Engineer: What is the target?

Analyst: A Lar family restriction alleviation protein from Clostridium, or possibly one domain of it. The site spans strands, a helical stretch and loops, including the tail of the chain.

Engineer: The target sequence is: MIWIECIKSIASTGKAGKCPYCGNINTDYAHVKVDNENGYLDVWCNECKKMGHISRVRINKEIKNVINLDEVHKVIPKYEITY

The starting design, a 94-residue minibinder, is: NLSLEEKVKIVKKNFHKFNEDEEFAKFLEKVMEELAESGEEDHLEELIDFIQFAAQYSKKRAKRLVKKVLKKAPKRREEIEELLKDYGFKFLLQ

The predicted pose of the binder on its target:
Amino acid sequence: MIWIECIKSIASTGKAGKCPYCGNINTDYAHVKVDNENGYLDVWCNECKKMGHISRVRINKEIKNVINLDEVHKVIPKYEITY
Amino acid sequence: NLSLEEKVKIVKKNFHKFNEDEEFAKFLEKVMEELAESGEEDHLEELIDFIQFAAQYSKKRAKRLVKKVLKKAPKRREEIEELLKDYGFKFLLQ
């Protein structure tokens, strides 16, 4: 999982940190709420235009930067998906 | 001849074209049908990821894809439906 350091950074600091491909900090993320308890996490780099997708994320009060599925088109760019 | 794994890599690299490239959309549908017919756990997980990605672009198109996939792989219908429910995508079954 090449995005693992970004995931750790999100959990500890609330920021995605450095891109695993280019090292640039122009990165972002969003947790997507699909229903009351379930969602996923997308993390991306705006320089490389690559993104990671993490399935089966539990959505609770401690999860930062949560959007609804209806908001995805406004927030999440359509970048190349990598793992 | 491309393996299923090679087809999956092509889908992942080009998924951003989903709403704009009808040839890609047809290719994606066929790959999803192959994943569903395989029935291997890893392939079903990949199928669910592709459904999630499609729903990011269009809930309507994602529903249509789910219907086609379930029709093509009737032996896996219950497994796929249960996975969709577990991921919170029950609404795609309506």

Analyst: Every structure and every effect on binding here is a computed prediction, and nothing is measured. The starting design has no dependable placement on the target.

Engineer: The first trial is E46Y+F53M in the binder's helix 3, plus G88Q in a loop. Would that variant beat the start?

Analyst: Probably not; it is predicted to fall short. Neither design settles on the target, so there are no contacts to explain the drop.

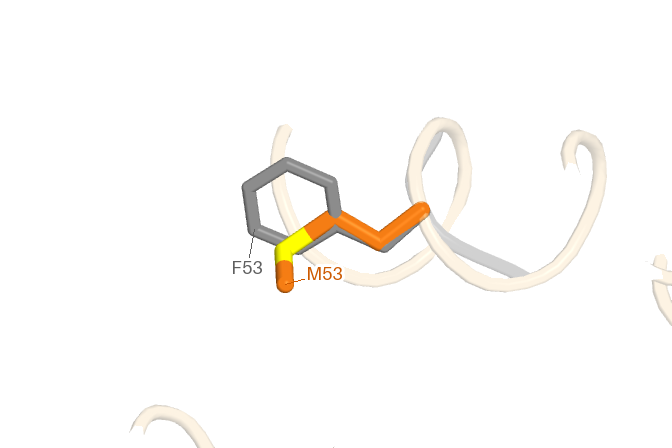
F53M, with the old binder overlaid on the new pose and no target residue near enough to draw; close-ups show old side chains in gray, new ones in orange and target residues in blue. The close-ups each come from a single predicted structure, whose polar contacts are dashed; the description keeps to bonds found in a majority of the models.

Engineer: Is F89W, in helix 6, bad news for binding?

Analyst: No, the prediction is good news. The binder now finds a definite position, with W89 against the target's V34, Y40 and L69. The larger indole ring plausibly covers this hydrophobic patch better than phenylalanine can. This becomes the best design so far.

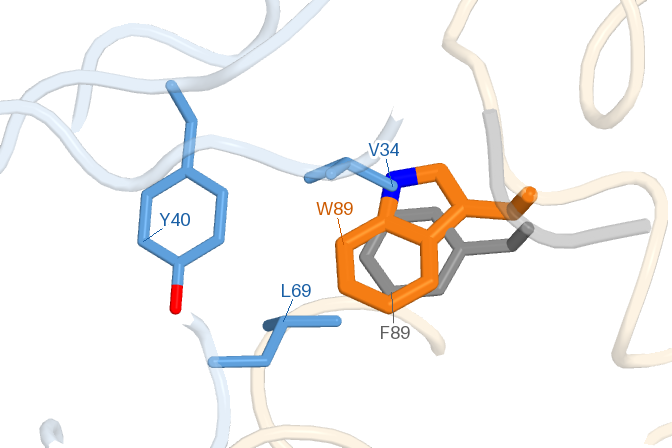
F89W with the target's V34, Y40 and L69.

Engineer: Before I order Q52N, in helix 3, does it hurt binding?

Analyst: Yes, predicted binding suffers. Q52 lies against the target's H53 and S55, hydrogen bonding to H53 and the S55 backbone. N52 keeps the H53 bond and touches Y40, but loses S55, probably because it is one carbon shorter. The binder's F15 and Q56 also lose hold of the target's I81 and V72, respectively. We keep Q52.

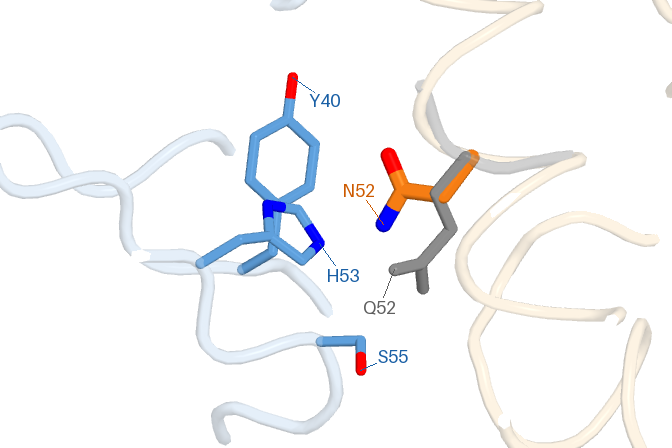
Q52N with the target's Y40, H53 and S55.

Engineer: True or false: K12Y+H16W in helix 1, plus E78K in helix 5, changes binding very little.

Analyst: False; predicted binding improves, and all three edits carry forward. Like the lysine, Y12 rests on the target's I81 and Y83 and makes a backbone-to-backbone hydrogen bond with I81. W16 lies against the target's K78, which histidine only grazed. The binder's own residue 78 has no lasting contact either way, and its F15 loosens from I81. Larger rings may cover the target's tail better, but no edit can be credited alone.

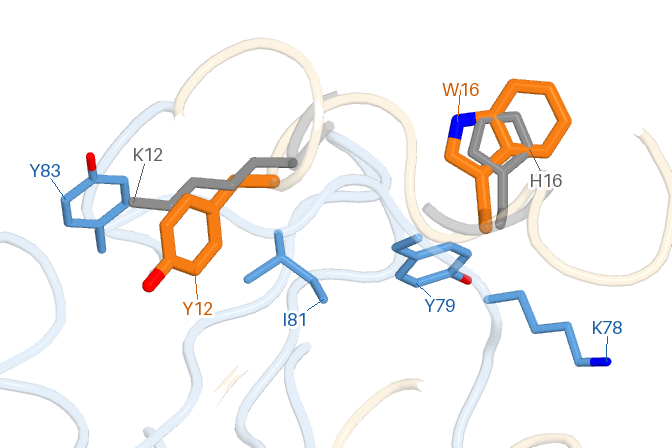
K12Y+H16W with the target's K78, Y79, I81 and Y83.

Engineer: Is D49H, in helix 3, expected to keep, gain or lose binding?

Analyst: Likely to lose it, by a wide margin. D49 hydrogen bonds to the target's S55, and with histidine the binder has no reliable placement. A bulkier ring without the negative charge may be unable to replace that small acceptor.

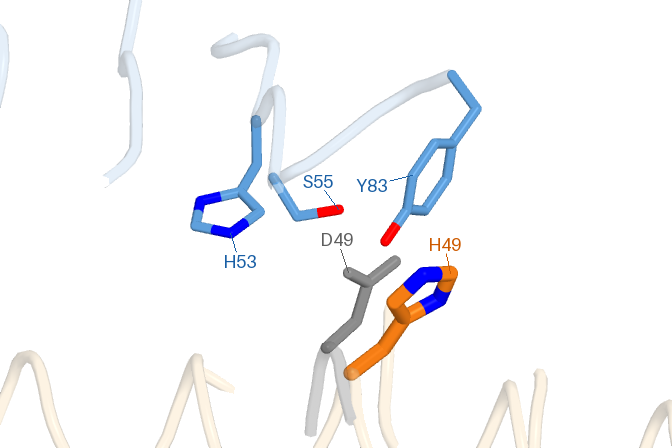
D49H with the target's H53, S55 and Y83.

Engineer: Would Q52N, now on the design carrying Y12 and W16, beat the best design so far?

Analyst: Probably not; it is predicted to fall far short. Q52 again bonds to the target's H53 and the S55 backbone, but this time shortening it leaves the whole complex uncertain. That reinforces the idea that the amide needs glutamine's reach.

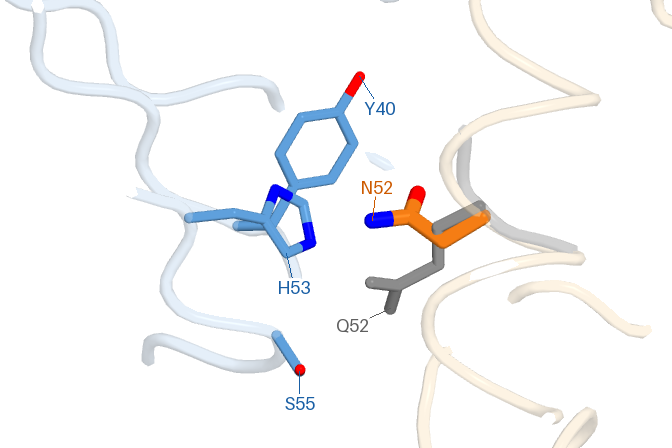
Q52N overlaid on the earlier design's pose, with the target's Y40, H53 and S55.

Engineer: Is Q56F+K59D+F91V, in helices 3, 4 and 6, bad news?

Analyst: Yes, very bad news in the prediction. Q56 hydrogen bonds to the target's Y40 and touches V72, while K59 and F91 both lean on its L69. The variant has no settled position. It removes a hydrogen bond and shortens the side chains covering L69, and either change could be responsible.

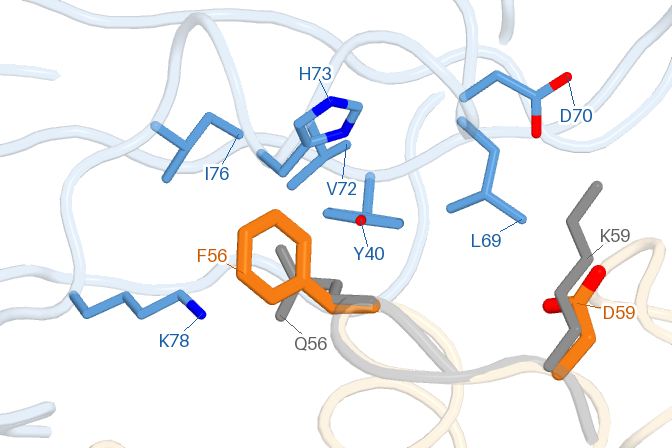
Q56F+K59D overlaid on the earlier design's pose, with target residues including Y40, L69 and V72.

Engineer: Before I order Y12K+W89L, in helices 1 and 6, does it hurt binding?

Analyst: Yes, predicted binding suffers badly. The pair removes the ring on the target's I81 and Y83 and the ring on its V34, Y40 and L69, and no dependable placement remains. An earlier design docked with K12, so suspicion falls on leucine or the combination, though this trial cannot separate them.

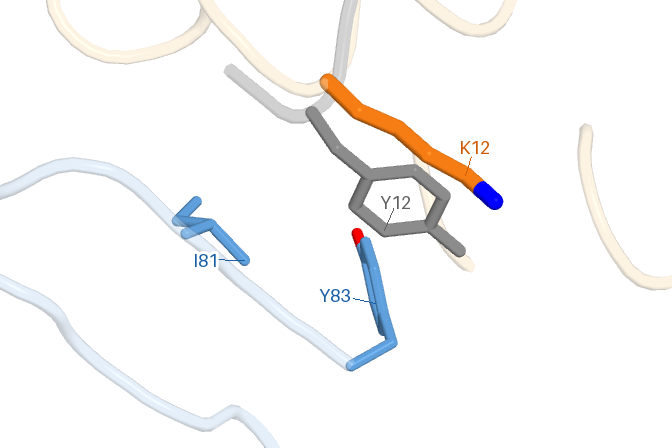
Y12K with the target's I81 and Y83.

Engineer: True or false: K13H+Q52N+G88I, in helix 1, helix 3 and a loop, changes binding very little.

Analyst: False; predicted binding deteriorates sharply. K13 lies against the target's E80, and G88 only brushes its V34, D35 and N38. The variant's position is unresolved. Q52N does that alone on this same design, so we learn little about the other edits.

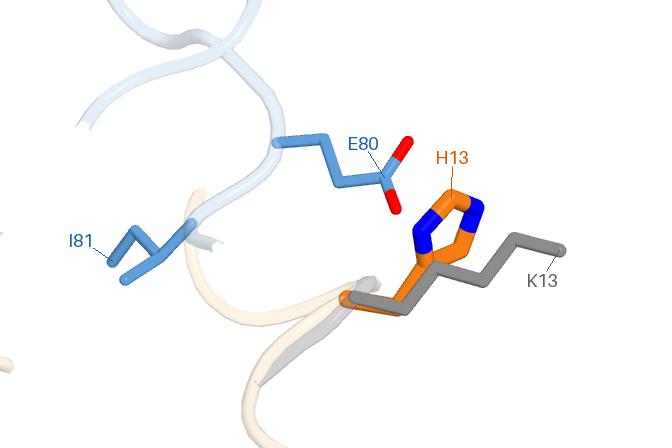
K13H overlaid on the earlier design's pose, with the target's E80 and I81.

Engineer: Should K13M+W16Y, both in helix 1, keep, gain or lose binding?

Analyst: A heavy loss is predicted. K13 and W16 rest on the target's E80 and K78, respectively, and without them the binder fails to settle. Methionine removes a positive charge beside an acid, and tyrosine offers less ring surface. Either might matter.

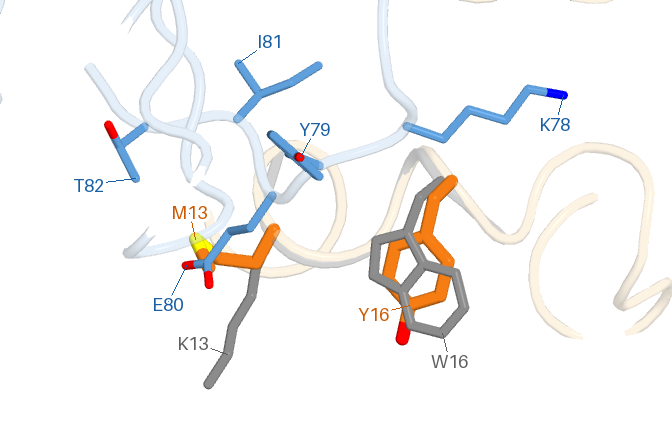
K13M+W16Y overlaid on the earlier design's pose, with the target's K78, Y79, E80, I81 and T82.

Engineer: Would F15D, also in helix 1, beat the best design so far?

Analyst: Probably not; it is predicted to be far weaker, with no trustworthy placement. F15 only skims the target's I81, so direct contact hardly explains this. Perhaps the ring supports the binder's own fold, or a charge is unwelcome near that hydrophobic surface.

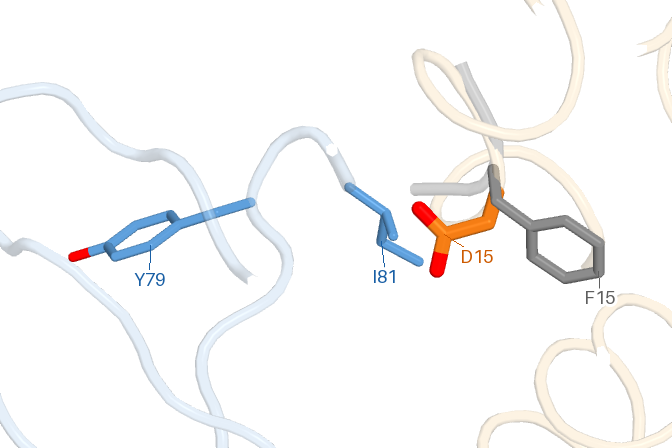
F15D overlaid on the earlier design's pose, with the target's Y79 and I81.

Engineer: Is Q52W, in helix 3, bad news?

Analyst: Yes, predicted binding drops. Glutamine's bonds to the target's H53 and S55 disappear, and the binder docks differently, with W52 against the target's M51, V72, I76, P77, K78 and I81. The ring probably cannot fit the original polar spot, and its new contacts do not compensate.

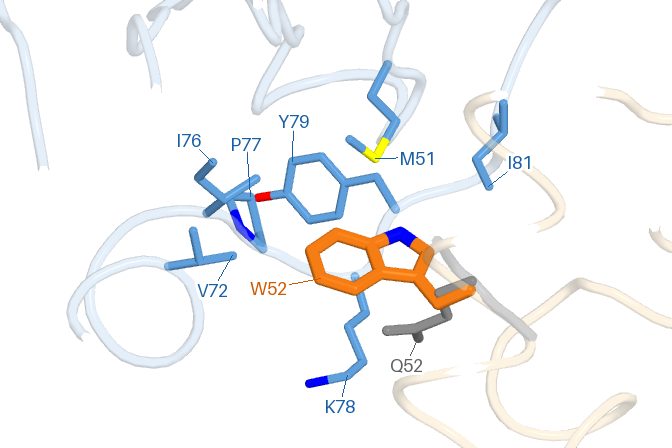
Q52W, with the old binder overlaid on the new pose and target residues including M51, V72, I76 and I81.

Engineer: Before I order Q56G+Y57D, both in helix 3, does it hurt binding?

Analyst: No, it is predicted to help greatly, and this becomes the best design so far. Y57 simply rested on the target's K78, whereas D57 forms a salt bridge with it. G56 gives up glutamine's hydrogen bond to the target's Y40 and only grazes Y40, L69, V72 and H73. The binder's W16 also gains contact with I81 and a hydrogen bond to the Y79 backbone. Charge pairing and extra room for a closer fit are both plausible causes, but neither edit is tested alone.

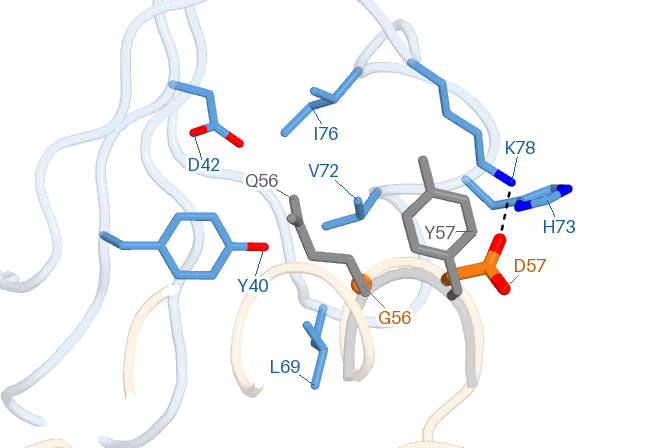
Q56G+Y57D with target residues including Y40, L69, V72, H73 and K78.

Engineer: True or false: Q52R+K59R, in helices 3 and 4, changes binding very little.

Analyst: False; predicted binding deteriorates severely, and the binder shifts. R52 abandons the target's Y40, H53 and S55 for I81 and the Y79 backbone, landing beside the like charge of K78. R59 leaves the target's L69 for a salt bridge with E80. Given the other trials at position 52, losing glutamine is the likelier cause, though not an isolated one.

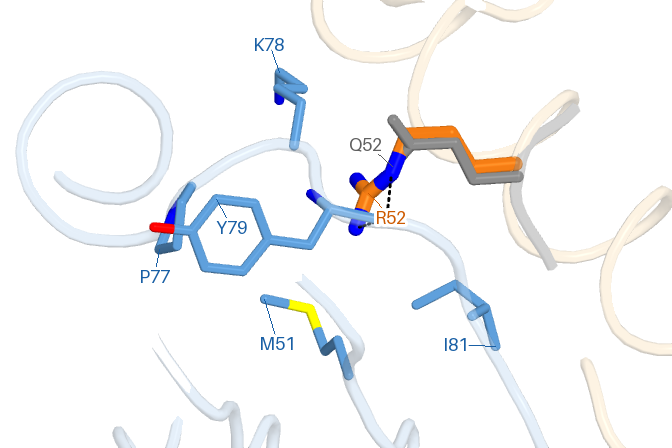
Q52R, with the old binder overlaid on the new pose and the target's M51, P77, K78, Y79 and I81.

Engineer: Should K60R+E79I, in helices 4 and 5, keep, gain or lose binding?

Analyst: Likely to keep it about level. Neither position holds on to the target before or after, which probably explains the tolerance. These edits are not carried forward.

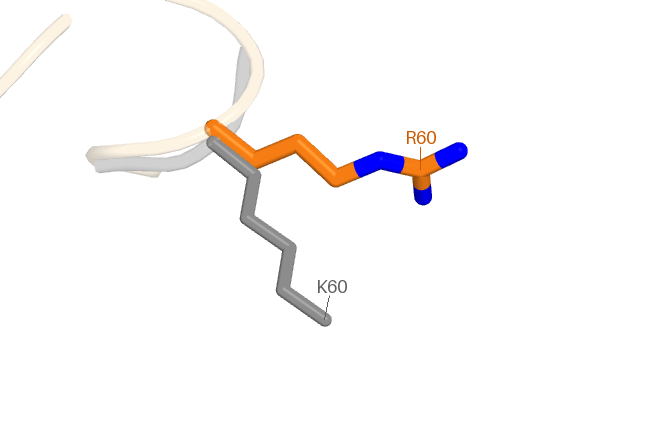
K60R, with no target residue near enough to draw.

Engineer: Would Y87T+W89L, in helices 5 and 6, beat the best design so far?

Analyst: Probably not; they are predicted to be about even, so nothing changes. T87 keeps the target's R56 but loses S55, while L89 keeps V34 but loses Y40 and L69. The binder's D86 loses its backbone hydrogen bond to R56, and its E45 gains a salt bridge there, which may compensate. W89 is therefore not indispensable in this design, despite its early benefit.

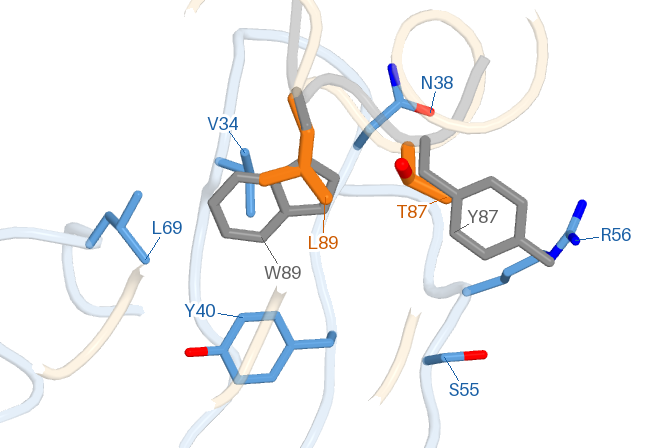
Y87T+W89L with the target's V34, N38, Y40, S55, R56 and L69.

Engineer: Which design is best overall?

Analyst: The one carrying K12Y+H16W+Q56G+Y57D+E78K+F89W. It has a confidently modelled interface and is predicted to bind far better than the start.

Its sequence is: NLSLEEKVKIVYKNFWKFNEDEEFAKFLEKVMEELAESGEEDHLEELIDFIQFAAGDSKKRAKRLVKKVLKKAPKRRKEIEELLKDYGWKFLLQ

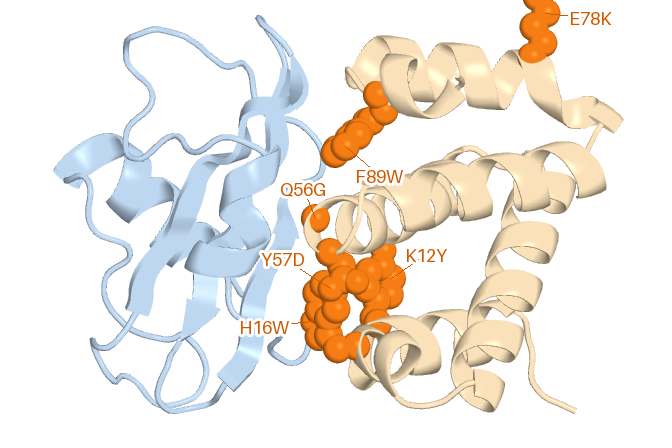
The final complex, with the target in pale blue, the binder in pale orange and side chains that differ from the start as orange spheres.

Engineer: What does this target want from a binder?

Analyst: At the centre, the predictions favor glutamine at binder position 52, reaching the target's H53 and the S55 backbone. Beside it, they favor aspartate at 49, which ends up touching H53 and hydrogen bonding to Y83. The binder's F53 rests on the target's H53 and I81.

Along the target's tail, they favor aromatic rings at binder positions 12 and 16, covering K78, I81 and Y83, with lysine at 13 beside E80. An acid at 57 pairs with K78, accompanied by glycine at 56. Support for these comes from combined edits.

On the target's V34, Y40 and L69 patch, they favor a large hydrophobic side chain at 89, with the binder's K59 and F91 also covering L69. Its D86 and Y87 meet the target's R56, although the finished interface tolerates smaller residues at 87 and 89 together.

The predictions argue against asparagine, tryptophan and probably arginine at 52, histidine at 49, and aspartate in place of F15, however slight that ring's contact with the target looks.